# Recognition of a helical surface on an SCP2 domain-containing protein

The binder covers a largely nonpolar surface of its target, an SCP2 domain-containing protein from Oceanospirillales. Two helical segments present methionine, proline and other hydrophobic side chains, bordered by glutamines and a short strand and loop. The binder is a helical miniprotein of 79 residues. All structures and binding effects described here are model predictions, and none should be taken as an experimental result.

Target sequence: MKFRLLLIGLGFLMKRASSNNPAFIKKLEGKDMSFEISSDDGVCRAFRVKDNKVSSSGGQAKDPEFCLRFNTAEEGFKALTAKNAQLAFMKGIQDKTIRVEGNPMSLMWFQGIAGMVVPKKKKKKKKEAA

Starting binder sequence: MTLEEAREEAEKLFEKAMEKAKEKSEESYREFMRMFDKMKRDFREKFKGEDEEARERVLDQINYQQLLFKIYFERVKKQ

Predicted structure:
Amino acid sequence: MKFRLLLIGLGFLMKRASSNNPAFIKKLEGKDMSFEISSDDGVCRAFRVKDNKVSSSGGQAKDPEFCLRFNTAEEGFKALTAKNAQLAFMKGIQDKTIRVEGNPMSLMWFQGIAGMVVPKKKKKKKKEAA
Amino acid sequence: MTLEEAREEAEKLFEKAMEKAKEKSEESYREFMRMFDKMKRDFREKFKGEDEEARERVLDQINYQQLLFKIYFERVKKQ
């Protein structure tokens, strides 16, 4: 439940940031791609990036640049809301509880822009961004 | 050099490493791995006077990029 809502909210927040956050918009420049985030227990959401805008919808992405897959929705929620998301992803990838298909460079880009909008666990909701 | 510029340098190294991985050269792979290690050492020293959490986040980024490069190289080598 929480993971599905987090991904819907992420899509909304990124869509809004693409309209009113110059630093976020700069990260979208030149991107024309789709990506998919899912968990093996049934959560799946597609994201589309084009013309300096982000949109999302339920279900699978067409021709995704990368797919980010979690063993469970709970693990996906914990990883995306972790205080240090890169460390959490690194551990999950090493433990094979997080799996990446496709282009790792695009995954790194996604994590950067997600960090600009995703609430942080148990502290202030300020995002850590480069 | 600022922490932001350091992040950009790390990203440039990662991009080069990922592009070169397609050549499937074990020697090139080892060279990039050494470059990642050196960058981490250099930035740890260069940013000793900075906020420790901010410095560690840059190093975590490099560690993560290095891991993704390793995984990607292993995949392309098998193709």

Initially, the binder's third helix lies across both target segments, one carrying Phe89, Met90 and Ile93, the other Pro104, Met105 and Met108. Its first helix meets the latter segment. Each mutant is made from the best design so far and compared with it, and mutated positions always belong to the binder.

## The third helix and its polar border

The first mutant changes Tyr64 to Lys and is predicted to bind worse. The tyrosine lies among target Gln86, Phe89, Met90, Ile93, Met108 and Gln111, and hydrogen bonds to Gln111. With lysine, no reliable binding pose emerges, so its contacts cannot be described. A flexible, charged chain is probably a poor substitute for a broad ring in these mostly nonpolar surroundings.

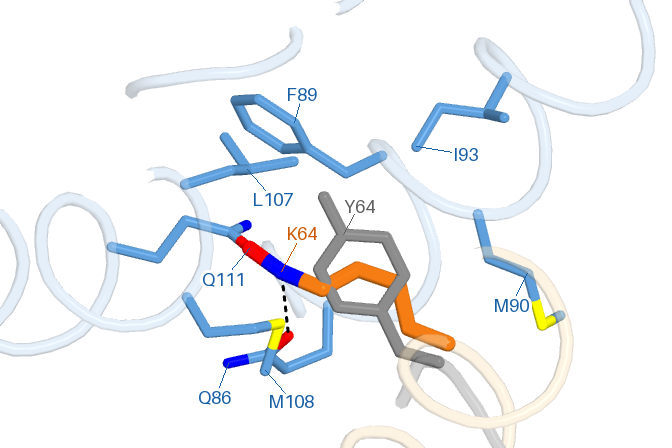
Tyr64 to Lys near target Phe89, Met90, Met108 and Gln111, with the old side chain gray, the new one orange and target residues blue, as in all close-ups. Each close-up shows one of several predicted models, with close polar atoms joined by dashes; the text counts only contacts that most of the models share.

Combining Arg57 to Tyr with Leu67 to Ser is predicted to be damaging. Tyr57 still rests against target Asn84 but lacks arginine's hydrogen bond to the backbone of target Lys83. Leu67 covers target Met90, Ile93 and Gln94, whereas the small, polar serine only grazes Met90 and Gln94. Binder Asn63 also leaves target Met90. Lost hydrophobic coverage is a plausible cause, although the mutations are not separated.

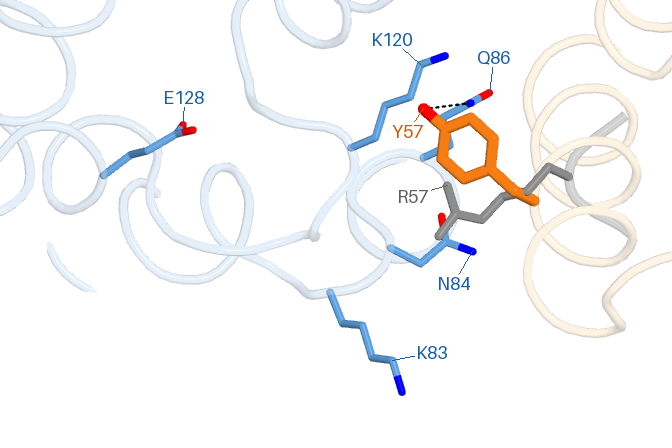
Arg57 to Tyr, with target Lys83, Asn84 and Gln86.

Arg7 to Ile together with Arg57 to His is predicted to be tolerated, leaving binding about the same. Position 7, in the first helix, has no persistent target contact with either side chain. His57 gives up arginine's contacts with target Lys83 and Asn84 and merely brushes Gln86. These border interactions thus seem dispensable, which casts more suspicion on Ser67 in the preceding mutant.

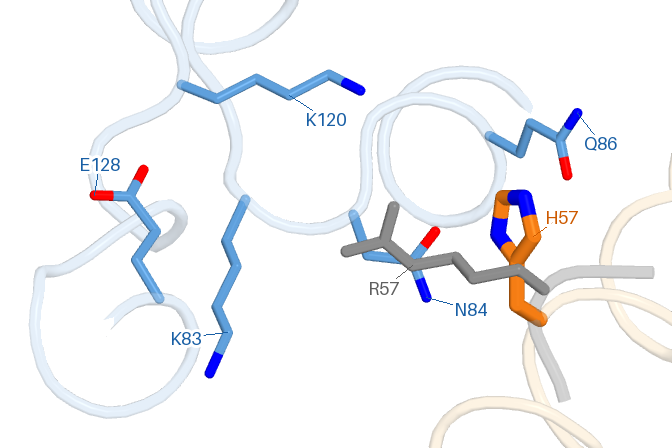
Arg57 to His, with target Lys83, Asn84 and Gln86.

## The face around target Pro104

The mutant carrying Met18 to Val and Phe32 to Leu is predicted to bind far better. Valine in the first helix touches target Pro104 and Met105, as methionine does, while position 32 in the second helix makes no lasting target contact before or after. Elsewhere, binder Leu68 gains target Leu107, binder Arg75 settles against target Glu101, and binder Asp60 loses its hydrogen bond to target Asn84. The smaller side chains may let the helices seat differently, but neither can be credited alone. Both mutations are carried forward in what is now the best design so far.

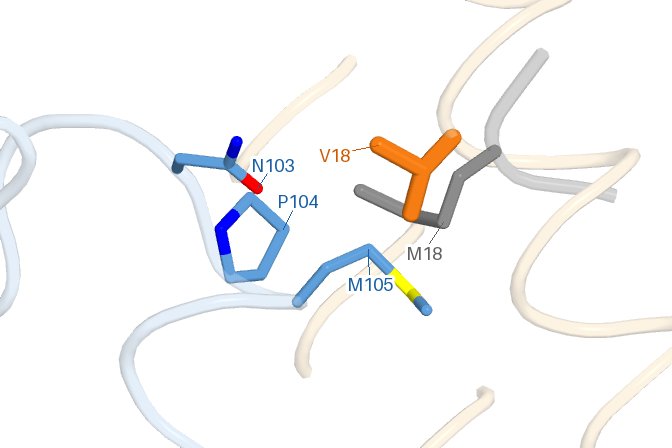
Met18 to Val, with target Asn103, Pro104 and Met105.

Gln61 to Ala with Asn63 to Glu, both in the third helix, is predicted to be severely damaging. Position 61 only skims target Gln86 as either residue, and position 63 stays against target Met90. Binder Arg75 even gains a hydrogen bond to the backbone of target Val100. These contacts do not explain the large loss, and neither mutation is retained.

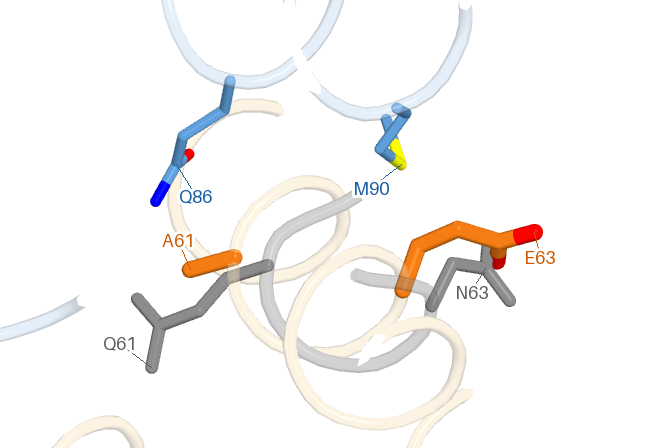
Gln61 to Ala and Asn63 to Glu, with target Gln86 and Met90.

Much worse binding is predicted for Leu68 to Ile paired with Arg75 to Lys. Leucine reaches target Pro104, Leu107 and Met108, but isoleucine keeps only Pro104. Lys75 trades arginine's packing against target Glu101 for a hydrogen bond to the Val100 backbone, and binder Asp60 regains its bond to target Asn84. Isoleucine branches closer to the backbone and may fill this hydrophobic site less well, though the lysine could share responsibility.

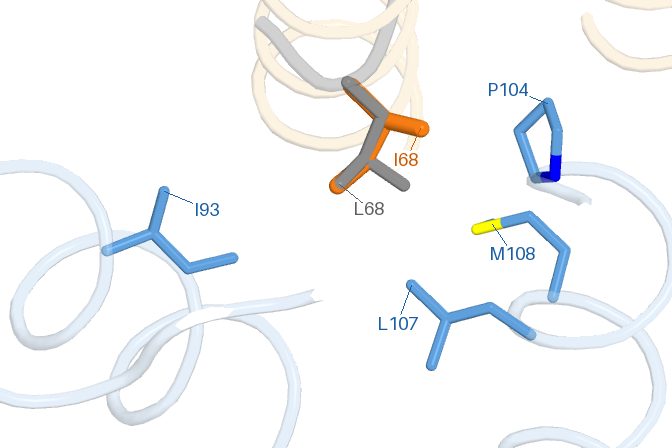
Leu68 to Ile, with target Ile93, Pro104, Leu107 and Met108.

Changing Phe14 to Lys is predicted to be damaging. The phenyl ring spans target Pro104, Met105 and Met108, while lysine touches only Met108. The pose shifts, and binder Glu15 and Val18 lose their target contacts. Binder Asp60 picks up target Asn84 and Leu87, but binder Arg57 approaches the like-charged target Lys83. The nonpolar ring appears to hold the first helix against this patch.

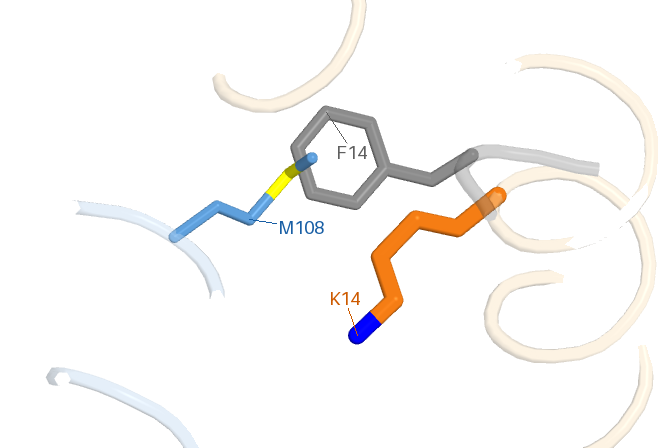
Phe14 to Lys beside target Met108, with the old binder superimposed on the new pose.

## The middle of the third helix

Asn63 to Tyr combined with Leu68 to Ala is predicted to bind far worse. Beforehand, Asn63 touches target Met90 and Leu68 fills the space by target Pro104, Leu107 and Met108. The mutant cannot be placed on the target with confidence. Alanine presumably leaves that space underfilled, although an effect of the bulky tyrosine cannot be excluded.

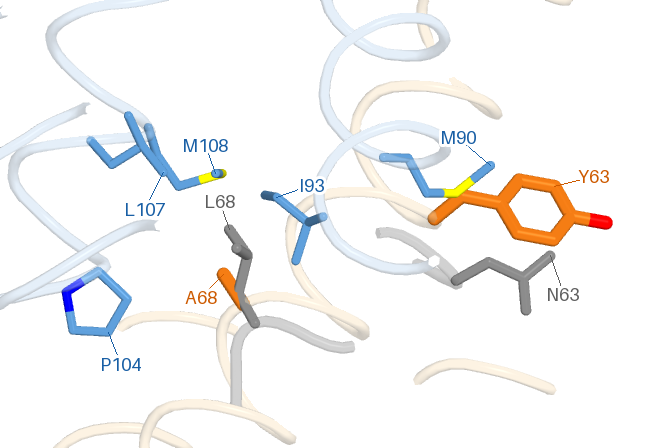
Asn63 to Tyr and Leu68 to Ala, with target Met90, Pro104, Leu107 and Met108.

For Gln65 to Met with Leu68 to Tyr, the prediction is heavy damage. Both original residues lie against target Met108, and again no dependable pose is found for the mutant. Tyrosine may be too large or polar for the site. The isoleucine, alanine and tyrosine mutants together suggest a preference for leucine's shape at position 68, though each carries another mutation.

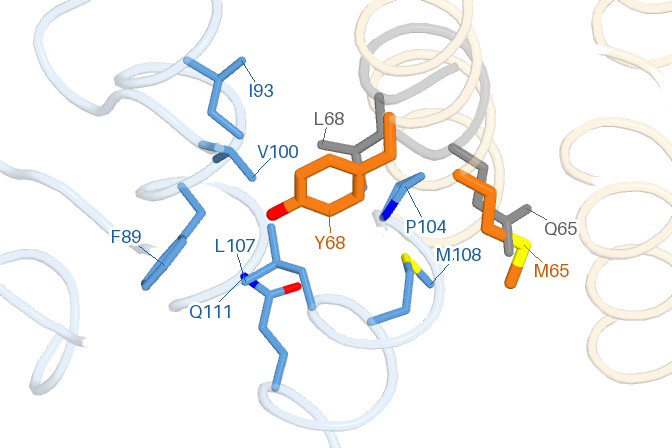
Gln65 to Met and Leu68 to Tyr, with target Pro104, Leu107, Met108 and Gln111.

Tyr64 to Phe is predicted to bind much worse. The ring keeps its target neighbours and adds Ile93, but without a hydroxyl it cannot hydrogen bond to target Gln111. Binder Leu68 also loses target Pro104. New hydrogen bonds from binder Asp60 to target Asn84, and from the binder Gln61 backbone to target Gln86, do not compensate. The hydroxyl probably both satisfies Gln111 and helps position the helix.

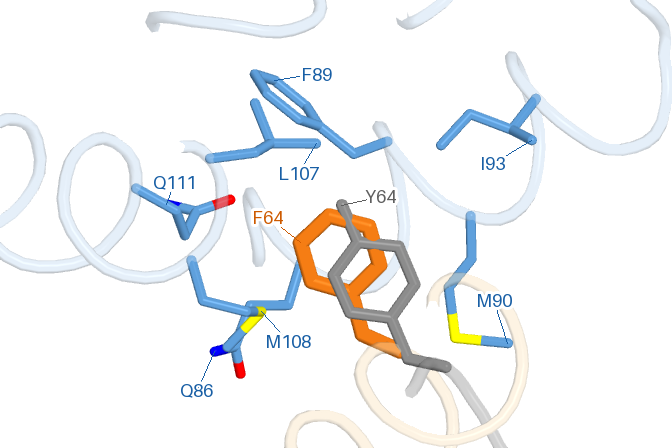
Tyr64 to Phe, with target Phe89, Met90, Ile93, Met108 and Gln111.

When Asn63 to Asp accompanies Tyr64 to Phe, the mutant is predicted to bind worse than the best design so far. Aspartate preserves the contact with target Met90. Phe64 again gains target Ile93 and lacks the bond to Gln111, and binder Leu68 again leaves target Pro104. The loss is milder than with phenylalanine alone, so aspartate may offset some of it, though the contacts do not show how.

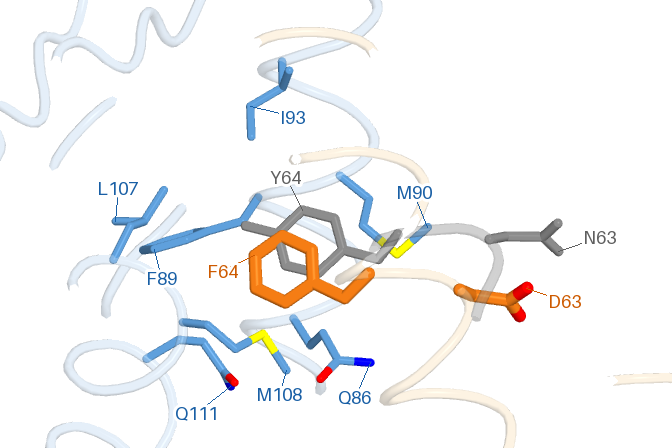
Asn63 to Asp and Tyr64 to Phe, with target Gln86, Met90, Ile93 and Gln111.

## The first helix at target Met105

Phe14 to Tyr is predicted to be damaging. Tyrosine keeps target Met105 and Met108 and hydrogen bonds to the Met105 backbone, but loses Pro104. Binder Glu15 parts from target Met105, and binder Val18 from target Pro104. The third helix adjusts too: Ile71 reaches target Pro104, Tyr72 reaches target Met105, and Arg75 exchanges target Glu101 for a bond to the Val100 backbone. As with lysine, a polar group here seems to disturb the seating of the first helix.

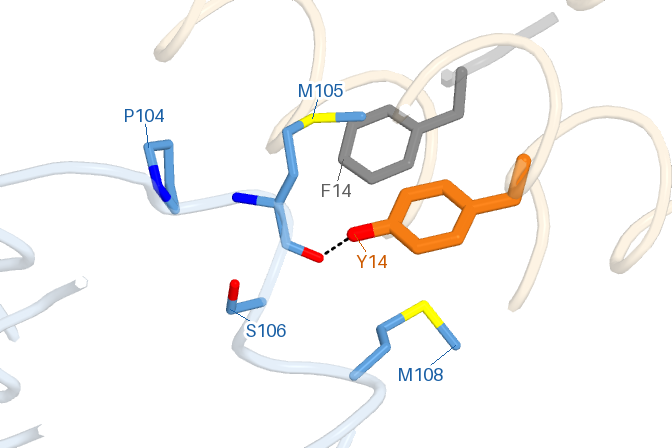
Phe14 to Tyr, with target Pro104, Met105, Ser106 and Met108.

The pair Glu15 to Asp and Val18 to Ile is predicted to bind worse. Asp15 still touches target Met105, Ile18 still touches target Pro104 and Met105, and binder Asp60 gains a hydrogen bond to target Asn84. The contacts offer no clear explanation. Aspartate's lower helix propensity or isoleucine's extra bulk might contribute.

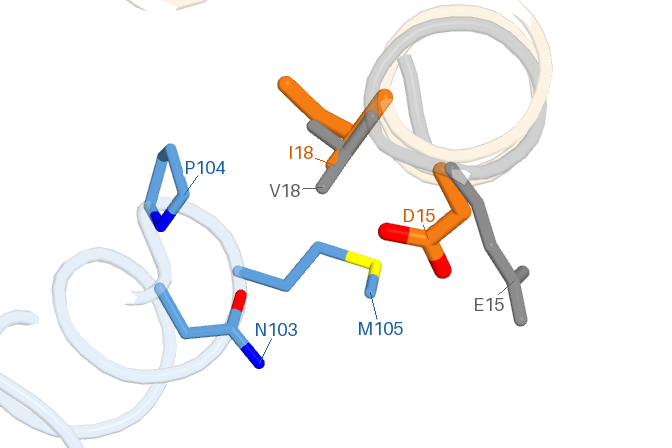
Glu15 to Asp and Val18 to Ile, with target Asn103, Pro104 and Met105.

## The flanks of the third helix

Gln61 to Arg is predicted to be advantageous. Glutamine makes only glancing contact with target Gln86, whereas arginine lies against target Met108. Binder Asn63 meanwhile loses target Met90. The gain plausibly comes from arginine's long aliphatic stem covering the methionine, since no salt bridge is seen. Arg61 joins Val18 and Leu32 in the best design so far.

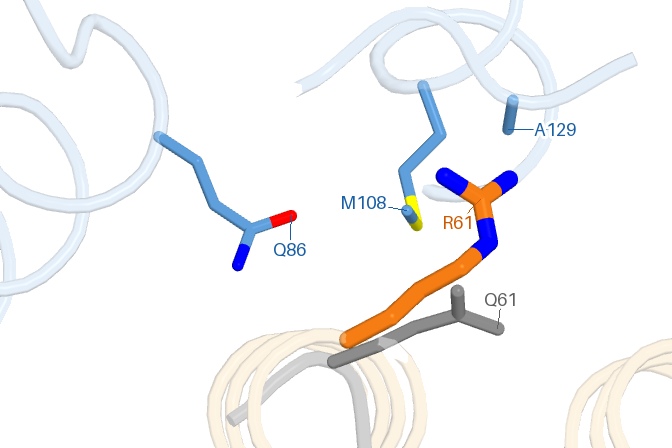
Gln61 to Arg, with target Gln86, Met108 and Ala129.

Little change in binding is predicted for Lys12 to Arg with Asp60 to Asn. Position 12, in the first helix, forms no regular target contact in either form. Position 60 hydrogen bonds to target Gln86 through its backbone, which asparagine does equally well, so its negative charge appears unnecessary. The mutations are tolerated but not carried forward.

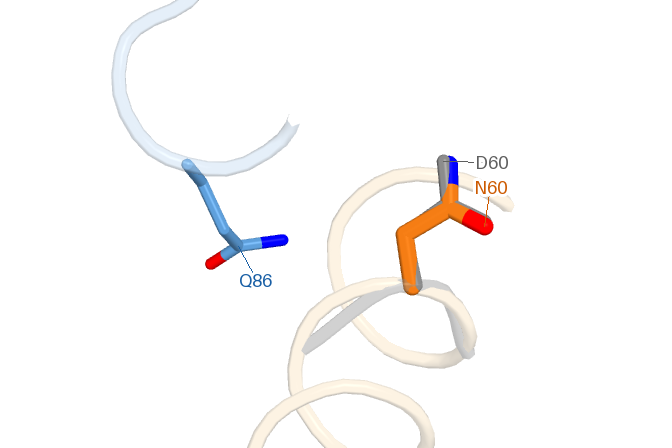
Asp60 to Asn, with target Gln86.

Tyr64 to Phe, now in the design containing Arg61, is predicted to bind worse. The ring once more adds target Ile93 and forfeits the hydrogen bond to Gln111. Binder Leu68 loses target Pro104, and binder Tyr72 loses target Gly102. The recurrence supports the inference that the hydroxyl matters more than the added nonpolar contact.

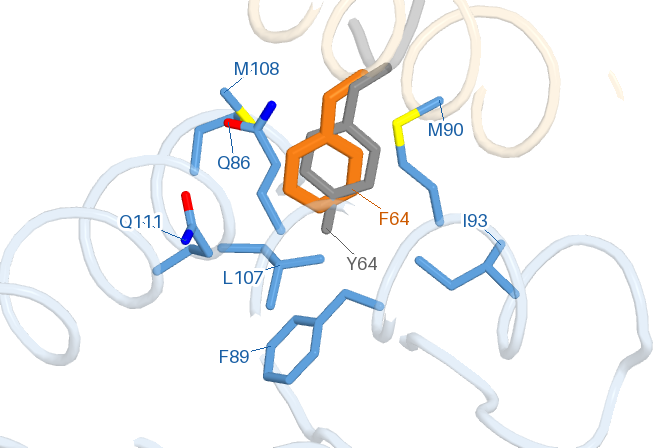
Tyr64 to Phe, with target Phe89, Ile93, Met108 and Gln111.

The mutation Ile71 to Trp is predicted to be damaging. Isoleucine rests on target Ile93, and tryptophan keeps this contact while extending to target Val100. However, neighbouring binder Tyr72 loses target Gly102. The large indole may nudge this part of the helix away from the target loop.

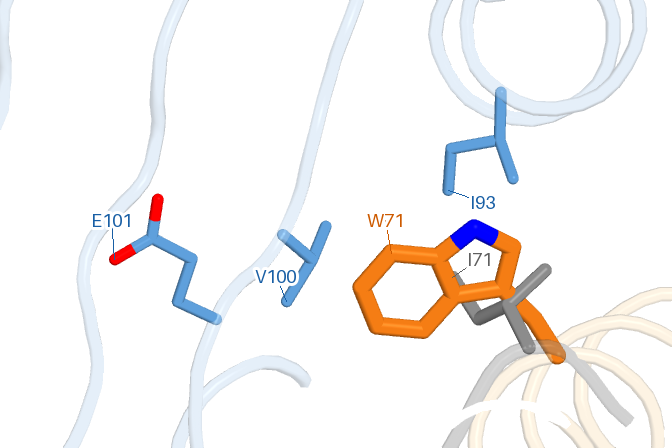
Ile71 to Trp, with target Ile93, Val100 and Glu101.

Tyr72 to His is predicted to be tolerated, with binding essentially unchanged. Tyrosine lies against target Gly102 and Pro104. Histidine keeps Pro104 and hydrogen bonds to the Gly102 backbone, apparently an even exchange. The best design so far retains tyrosine.

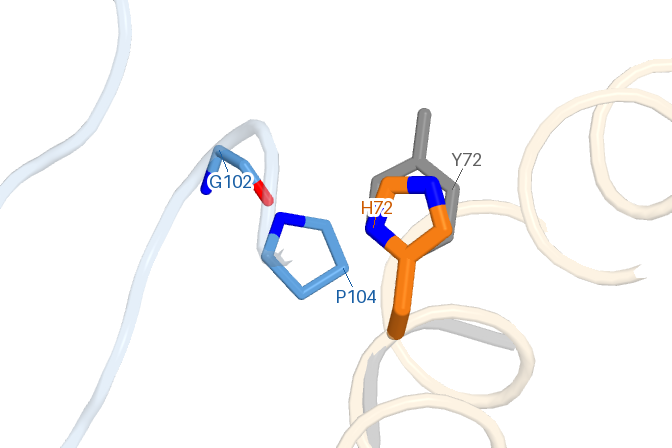
Tyr72 to His, with target Gly102 and Pro104.

## What the target surface favors

The best design overall carries Met18 to Val, Phe32 to Leu and Gln61 to Arg. It is predicted to bind far better than the starting design, with a confidently modelled interface.

Final binder sequence: MTLEEAREEAEKLFEKAVEKAKEKSEESYRELMRMFDKMKRDFREKFKGEDEEARERVLDRINYQQLLFKIYFERVKKQ

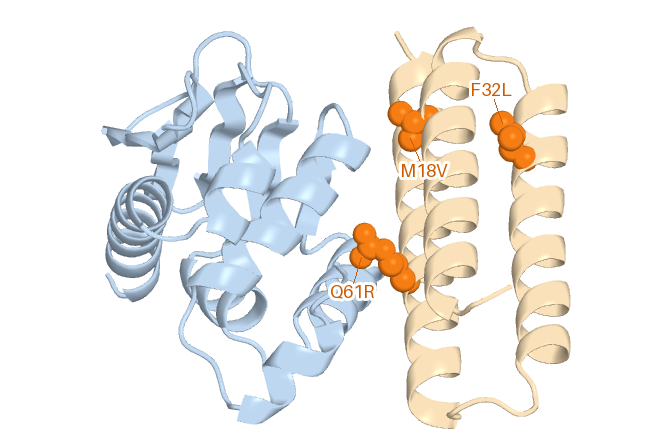
The final complex, with the target pale blue, the binder pale orange and side chains that differ from the start shown as orange spheres.

The predictions favor a closely fitted hydrophobic centre on the binder's third helix. Position 64 is best served by tyrosine, with its ring among target Phe89, Met90 and Met108 and its hydroxyl bonded to Gln111. Leucine appears to suit position 68, against target Pro104, Leu107 and Met108, and position 67, against target Met90, Ile93 and Gln94, although both conclusions rest on paired mutations. On the first helix, position 14 favors nonpolar phenylalanine, and the compact Val18 is favored in combination with Leu32.

At the flanks, the predictions favor arginine at 61, reaching target Met108, and isoleucine over tryptophan at 71. Arg75 forms a salt bridge with target Glu101 in the final model, though its contribution is not isolated. Positions 7, 12, 57, 60 and 72 accept some substitution. The changes to avoid are charge at 14 or 64, adding a hydroxyl at 14 or removing it at 64, extra bulk at 71, and probably shrinking 67 or reshaping 68. On this surface, new peripheral contacts are not predicted to make up for a disturbed fit around target Pro104 and Met108.